# Tuning a minibinder against Lachancea LALA0S10e01420g1_1

The target is the Lachancea protein LALA0S10e01420g1_1, or possibly one domain of it: MESNPCFISLIDHNDRPLLIHVAKSENQDIDSVFKFNTFSNISLDYFGSDLYEWMNTSQKGRDIKDLFQLEGVSVYGKLIKQTSLKIVVGFWSKTDHSDETLENVFNDISRLYIRCKFNPFSNSDEDLIEQLQKKFDERF

The starting design is a three-helix minibinder of 68 residues: MIVSPDFFSEEVQEKFSGAFEFIEVDPEAFSEDLIAEIEKVKKLFSEYKKNGRLSKKELEEFLSFFFD

A model of the two together, with the target as the first chain:
């Protein structure tokens, strides 16, 4: 069984959070929810850094960056340049999360985003956030 | 033999052609598996536009990307 992220944040091209998903084990603790929202905001500084392109780039991770570690959480990020979508993923640092686990998590997030964002059967943009939240609740 | 035209209404076709069809697949951004899935969906839509129909298996493959 691979580690599950404690939070996932999707951030749009205007640097506004599209969705912040908190794992079910954590989402009943208001302090943890505030903490993960803060980490999502902190990640924006890393994506905007002049050094972002030089931050720890993994060939296996398909441009997944090690952004920071804070309060026992390791935070990783990926920018999808084609859509300017920022993906932020946190894991408890104590958990054993391999490069393969990171790659699989980011791939699954990307697949779910594409499926929901570009679904021609969807009625509106409001459906996007609702469907993403549902899918993330099912997968993560 | 069987096509489900209700799934390919004019509105659905316009939404697909205006957005999904323009997704640029980039190995730096997407895994090989996801790229293959996206390209298969584009190919199935192209076959529908050319032939006016999809087989039952092809329609199931198209819909499964969005609803599974």
């Amino acid at each position: 069984m691979e580690s599950n992220p404690c939070f996932i944040s999707l951030i749009d091209h205007n640097d506004r959070p599209l969705l912040i998903h908190v794992a079910k084990s954590e989402n009943q603790d208001i302090d943890s929810v505030f903490k993960f929202n803060t980490f999502s905001n902190i990640s924006l500084d890393y994506f905007g850094s002049d050094l972002y392109e030089w931050m720890n780039t993994s060939q296996k991770g398909r441009d997944i960056k090690d952004l920071f570690q804070l309060e026992g959480v390791s935070v990783y990020g990926k920018l999808i340049k084609q859509t300017s979508l920022k993906i932020v993923v946190g894991f408890w640092s104590k958990t054993d999360h391999s490069d393969e686990t990171l790659e699989n998590v980011f791939n699954d997030i990307s697949r779910l985003y594409i499926r929901c964002k570009f679904n021609p059967f969807s009625n509106s943009d409001e459906d996007l956030i609702e469907q993403l939240q549902k899918k993330f609740d099912e997968r993560f | 033999m069987i096509v489900s035209p209700d799934f390919f209404s004019e509105e659905v076709q316009e939404k697909f052609s205006g957005a999904f069809e323009f997704i640029e697949v980039d190995p730096e951004a997407f895994s090989e598996d996801l790229i293959a899935e996206i390209e298969k969906v584009k190919k199935l839509f192209s076959e529908y536009k050319k032939n006016g129909r999809l087989s039952k298996k092809e329609l199931e493959e198209f819909l499964s990307f969005f609803f599974d």

The site centres on a target helix bearing R111, I114, R115 and F118, and the following loop, which carries N119, P120 and F121. Target K78, I80 and Q82 lie to one side. In the starting design, binder helix 1 rests against F118 and P120, helix 2 meets R111 and I114, and helix 3 brings a cluster of phenylalanines to the stretch from I114 to F121.

All structures and effects on binding described here come from computation, with no experimental measurement. Each design is built on and compared with the best so far, called the reference. Substitutions are always in the binder.

## 1. F66S

F66S is expected to reduce affinity sharply. Binder F66, in helix 3, lies against target N119, P120 and F121, and with serine there the binder has no reliable placement. A small hydroxyl side chain probably cannot replace the broad nonpolar surface that the ring offers this loop.

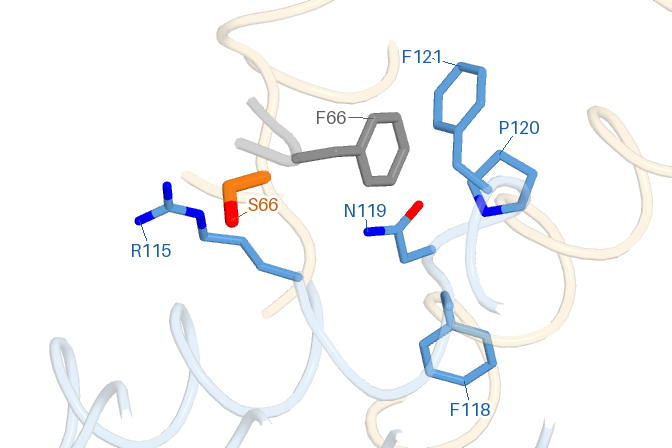
F66S, overlaid on the earlier pose near target N119, P120 and F121, with the old side chain gray, the new one orange and target residues blue. Only one of the repeated predictions is pictured each time, with dashes for its possible hydrogen bonds; the text counts only contacts that most of the models share.

## 2. V12Q + F22V + F65W

With V12Q + F22V + F65W, the modelled interface improves. In helix 1, Q12 gives up valine's contact with target F121 but stays on P120 and hydrogen bonds to its backbone. Binder V22 reaches target Q82, I114 and F118, where the larger F22 had no stable contact. In helix 3, W65 preserves the contacts with target I114 and R115.

Binder K15 also shifts toward target F118 and N119, while binder F20 and I23 leave F118, suggesting that helix 1 reseats. No substitution can take sole credit, and all three enter the new reference.

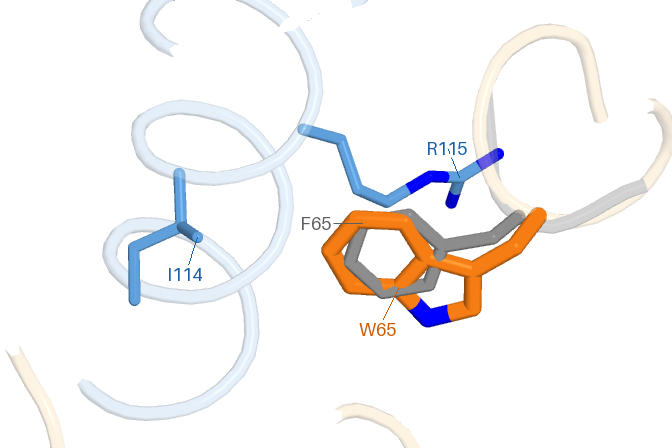
F65W beside target I114 and R115.

## 3. D26M + F30M + F67G

D26M + F30M + F67G gives a much poorer predicted binder. In the reference, loop residue D26 forms a salt bridge with target K81, and binder F30 touches target S110. F67, in helix 3, rests on target F121 and bonds through its backbone to K135. With a charge and two rings removed together, no dependable pose emerges, and the blame cannot be apportioned.

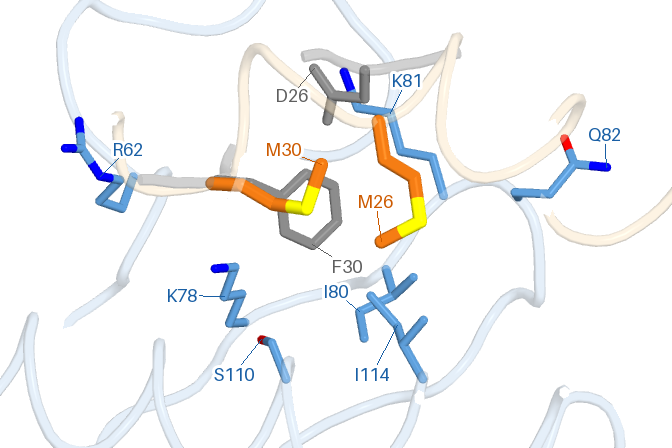
D26M and F30M on the earlier pose, near target I80, K81, S110 and I114.

## 4. G18E

The predicted effect of G18E is strongly negative. Binder G18, in helix 1, only grazes target F118, and glutamate finds no lasting partner. The hydrogen bonds from binder Q12 to target P120 and from binder E21 to target Q82 both disappear, so the added side chain may disturb how the helix sits.

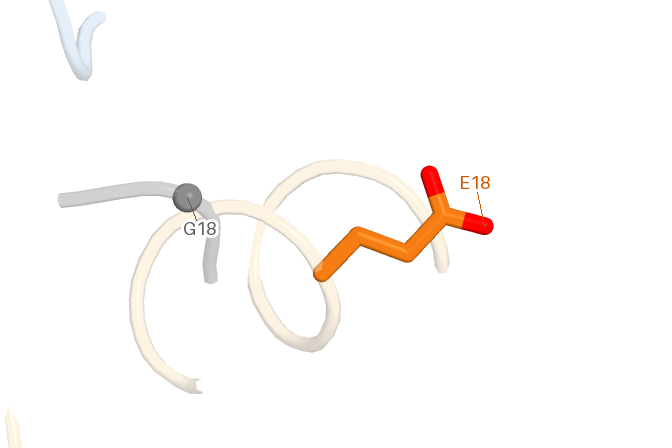
G18E, with the old binder overlaid on the new pose and no target residue near enough to draw.

## 5. F16W + A19E

The modelled interface deteriorates markedly with F16W + A19E. Both helix 1 positions keep their target partners, P120 for residue 16 and F118 for residue 19. However, binder K15 loses its packing on target F118 and N119, and binder E21 its bond to Q82. Either the bulkier indole or a carboxylate against an aromatic ring could be responsible.

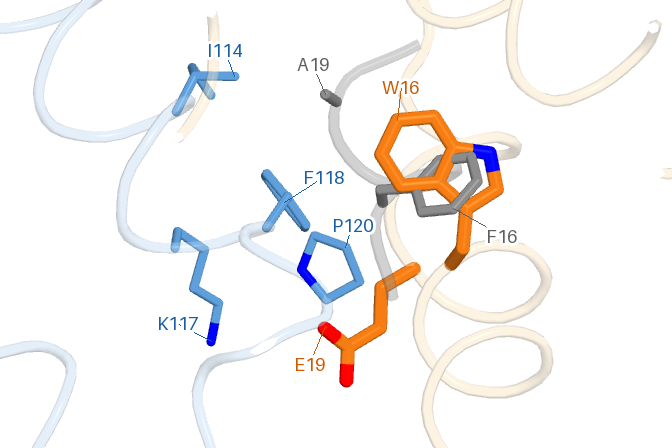
F16W and A19E with target I114, K117, F118 and P120.

## 6. F7M + G18A

F7M + G18A is expected to reduce affinity greatly. Binder loop residue F7 touches target F121, whereas neither M7 nor A18 holds a target contact. Binder E21 also leaves target Q82. That resembles G18E and hints that even a methyl group is unwelcome at position 18, although the lost ring may contribute.

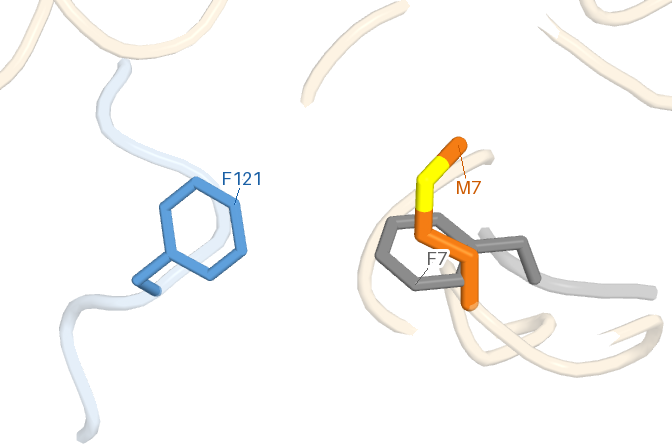
F7M next to target F121.

## 7. I35V

I35V leaves predicted affinity essentially unchanged. Neither side chain at this helix 2 position engages the target, which probably explains the tolerance. Target R115 gains a salt bridge with binder E37 and loses its bond to the backbone of binder D68, while binder F7 leaves target F121. The reference keeps I35.

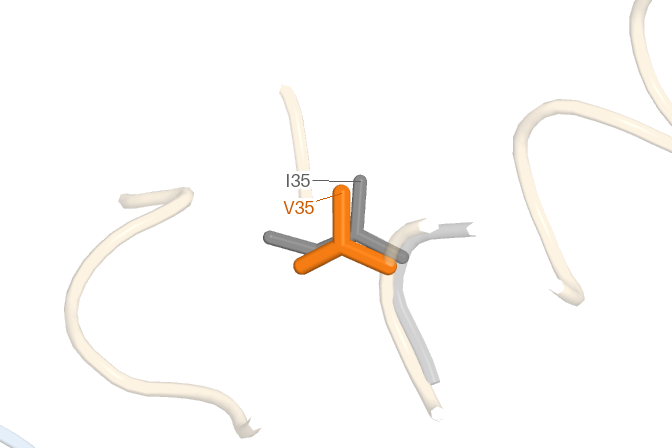
I35V, with no target residue close enough to show.

## 8. L63K

The predicted effect of L63K is neutral. Lysine at this helix 3 position lies against target F121 as leucine does, presumably using its methylene chain. Binder F62 and F66 also pick up F121, but the extra contacts bring no clear benefit, and the substitution is not adopted.

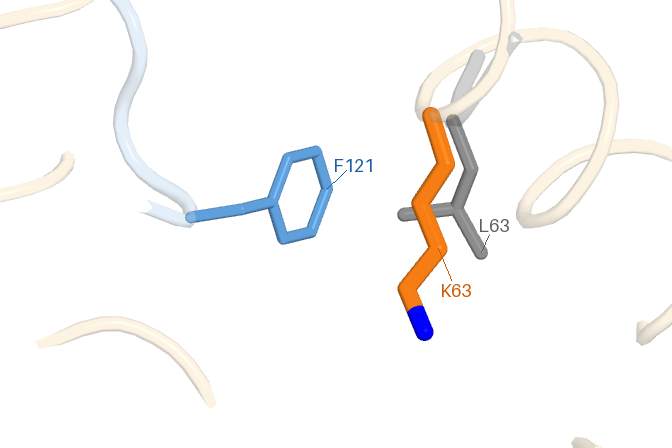
L63K beside target F121.

## 9. G18M

G18M makes a far poorer predicted binder. Methionine packs against target F118, which glycine only brushes, but binder E21 loses target Q82 and binder K15 no longer packs against N119. Charged and hydrophobic replacements now both fare badly, suggesting that helix 1 sits best with no side chain here.

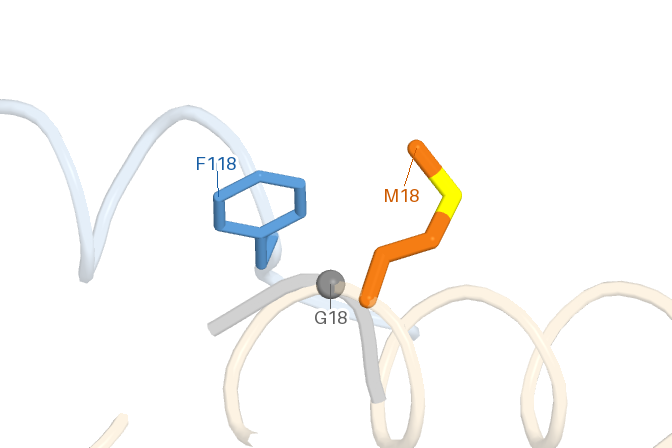
G18M alongside target F118.

## 10. Q12F + F16M + E28L

With Q12F + F16M + E28L, the modelled interface deteriorates severely. Binder Q12 and F16 both contact target P120 in the reference, while loop residue E28 skims target S58, Q59, G61 and R62. The variant cannot be placed with confidence. Phenylalanine cannot supply glutamine's side-chain hydrogen bond, a plausible cause that is not separable from the other two changes.

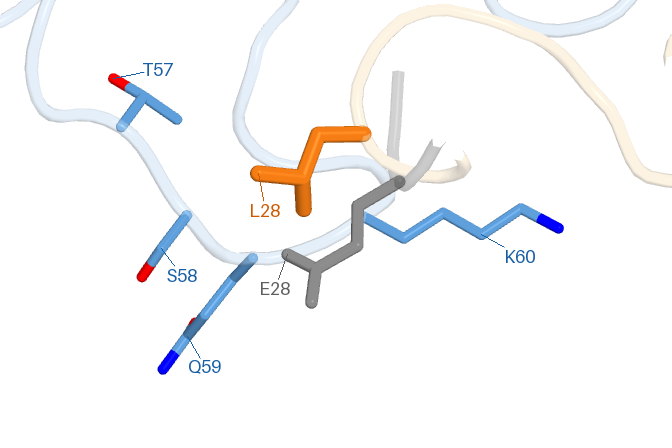
E28L near target T57, S58, Q59 and K60.

## 11. D26W

D26W is expected to reduce affinity substantially. The loop aspartate pairs with target K81, despite lying near the like charge of target D63. Tryptophan removes both the repulsion and the salt bridge, and leaves no convincing pose. The ion pair may be worth more than the repulsion costs, or the indole may simply not fit.

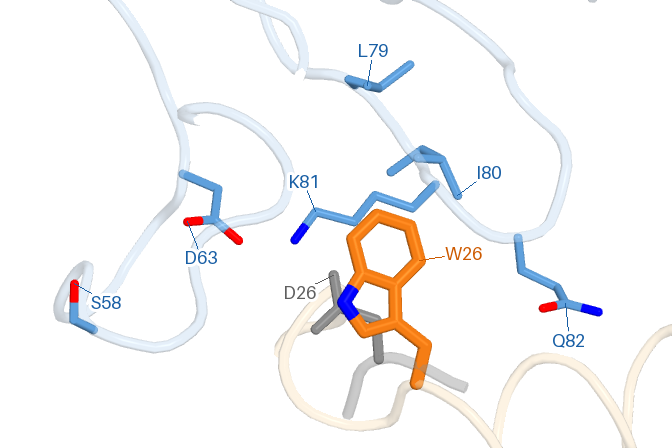
D26W superimposed on the earlier pose, near target D63, I80, K81 and Q82.

## 12. A19F

A19F has a large negative predicted effect. Binder A19, in helix 1, sits against target F118, and phenylalanine extends to I114 as well. Meanwhile binder V22 loses I114 and binder E21 loses target Q82. The ring seems to gain its contact by displacing neighbours that already fit.

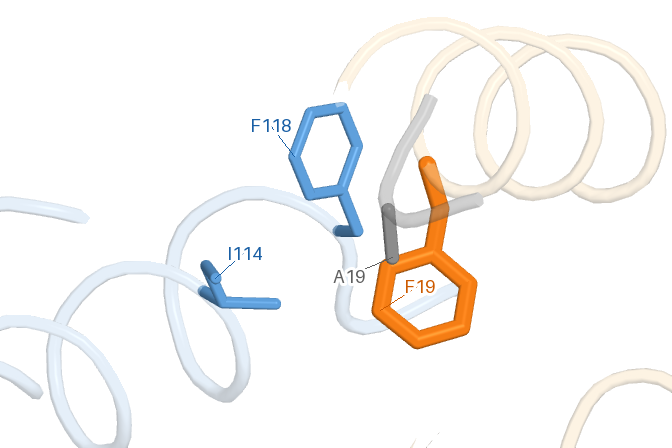
A19F with target I114 and F118.

## 13. E21Y

The E21Y design is a much poorer predicted binder. Glutamate in helix 1 both packs against target Q82 and hydrogen bonds to it, whereas tyrosine makes no consistent target contact. Binder V22 also loses target I114. This direct change supports the idea that pairing the carboxylate with Q82 helps position the helix.

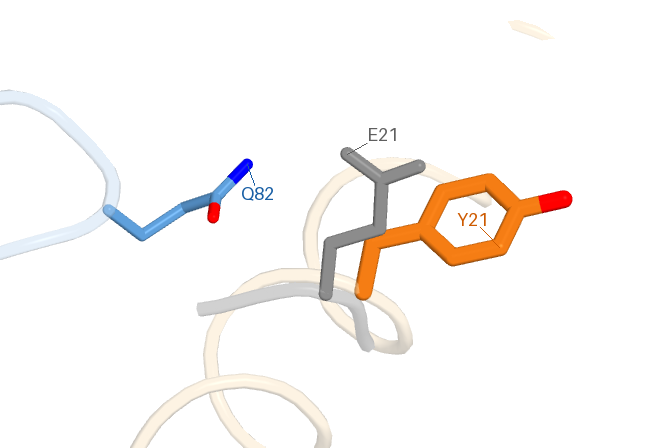
E21Y near target Q82.

## 14. V25E

The modelled interface deteriorates with V25E. At the end of helix 1, glutamate still touches target Q82 as valine does, but binder E21 loses Q82 and binder V22 loses target I114. A second carboxylate one turn from E21 may repel it out of position.

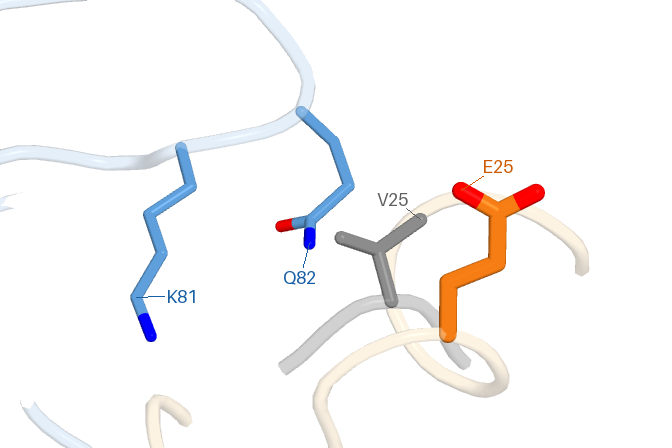
V25E beside target K81 and Q82.

## 15. E28D + L34I

E28D + L34I is expected to reduce affinity. In the binder loop, D28 settles against target S58 and K60, where glutamate made only glancing contact. In helix 2, I34 keeps target R111 but trades S110 for N107, and binder S31 loses its hydrogen bond to N107. Both changes are conservative, so shape may be the issue, though neither is tested alone.

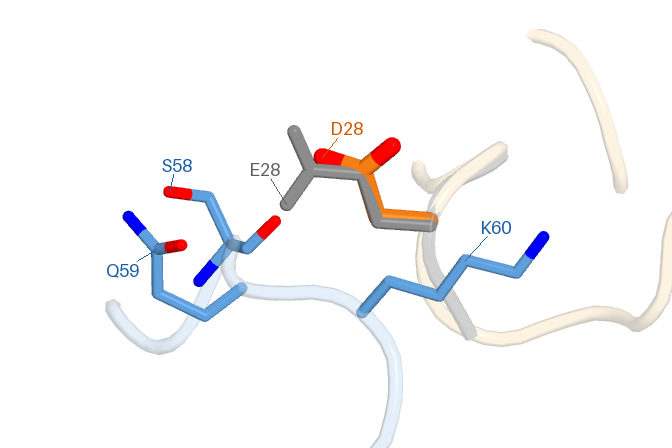
E28D with target S58, Q59 and K60.

## 16. A29S

A29S makes no appreciable difference to predicted binding. This loop position retains its backbone hydrogen bond to target K78, and the new hydroxyl adds one to target D63. The extra bond may only repay the cost of displacing water. Alanine stays in the reference.

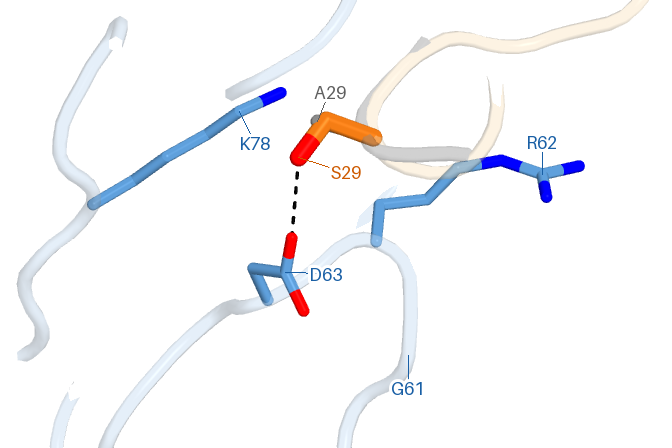
A29S among target G61, R62, D63 and K78.

## 17. F16L + F62V

F16L + F62V yields a better predicted binder. In helix 1, L16 only brushes target F118 and P120, where F16 packed against P120. In helix 3, V62 loses the ring's marginal contact with P120. These lighter contacts do not explain the gain, although smaller side chains might let the helices settle more comfortably. Both substitutions are carried into the reference.

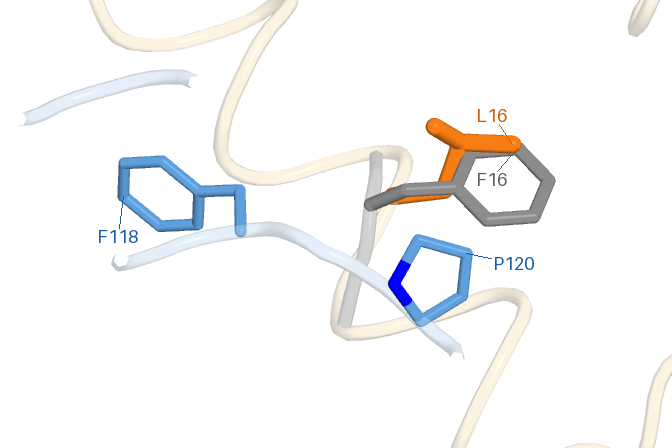
F16L near target F118 and P120.

## 18. L63K

On the new reference, L63K is expected to enhance affinity. Lysine again keeps leucine's contact with target F121. This time binder K15 and L16 close onto target P120 and binder L59 reaches F121, while binder F7 leaves F121 and K15 gives up packing on N119 and its bond to target S122. The same substitution is neutral in design 8, so its benefit appears to depend on L16, V62 or both. K63 joins the reference.

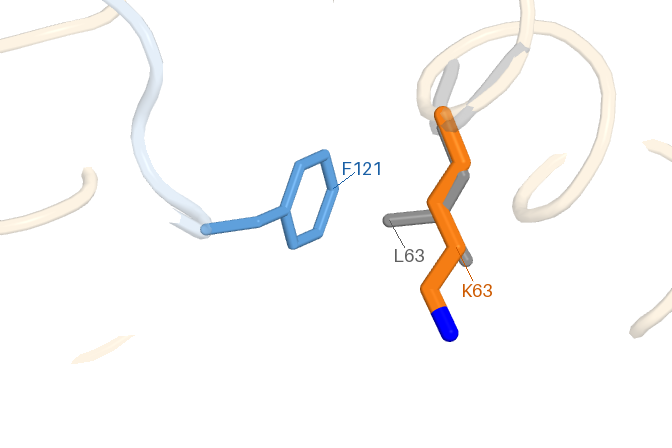
L63K against target F121.

## 19. A19L + D33R

With A19L + D33R, predicted affinity stays about level. Binder L19 keeps alanine's contact with target F118. In helix 2, R33 brings a positive charge near target R111, where aspartate had no stable contact. Binder E21 and S31 lose their hydrogen bonds, while binder F30 gains target I80 and binder D68 bonds to R115. These changes may offset one another, and neither substitution is kept.

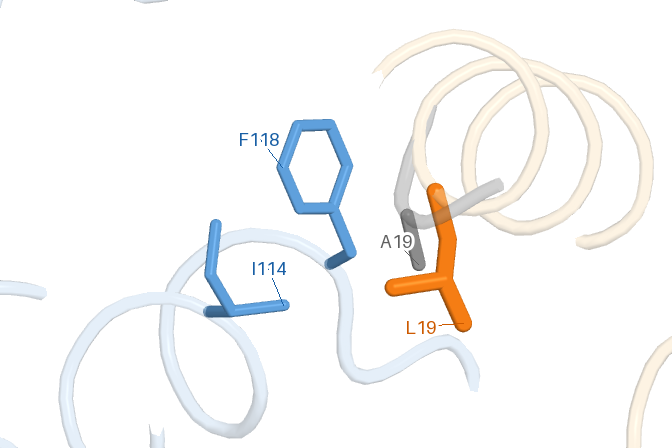
A19L beside target I114 and F118.

## What the predictions favor

The best overall is design 18, a far better predicted binder than the start, with a confidently modelled interface. It carries V12Q + F16L + F22V + F62V + L63K + F65W.

Its sequence is: MIVSPDFFSEEQQEKLSGAFEVIEVDPEAFSEDLIAEIEKVKKLFSEYKKNGRLSKKELEEVKSWFFD

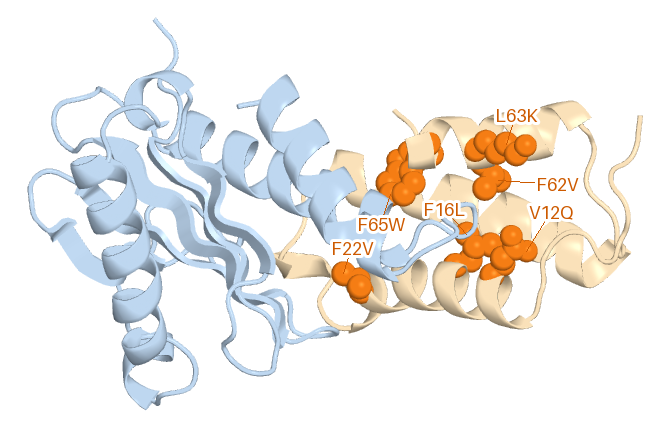
The whole final complex, with the target pale blue, the binder pale orange and side chains that differ from the start as orange spheres.

The predictions favor nonpolar cover over target I114, F118, P120 and F121. Binder F66 spans target R115 and F118 through F121, and replacing it with serine is very costly. Beside it, binder W65 lies on R115, while L59, V62, K63 and F67 gather around target F121. Not every ring is needed, since the smaller L16 and V62 do better as a pair than two phenylalanines.

Facing target F118, binder helix 1 does best with compact residues: glycine at 18, alanine at 19 and valine at 22, though V22 is never tested alone. Every design that replaces G18 fares badly. Position 19 tolerates leucine, at least alongside D33R, but phenylalanine is disfavored.

Around this core, the favored polar pairs are binder Q12 with the target P120 backbone, binder E21 with target Q82, and binder D26 with target K81. Single substitutions support the last two, although design 19 loses the E21 bond without a net penalty. The models argue against large aromatics at 21 or 26 and against glutamate at 25. They also warn against adding bulk merely to gain a contact, since G18M and A19F each touch more of the target while their neighbours lose hold, and predicted affinity falls steeply.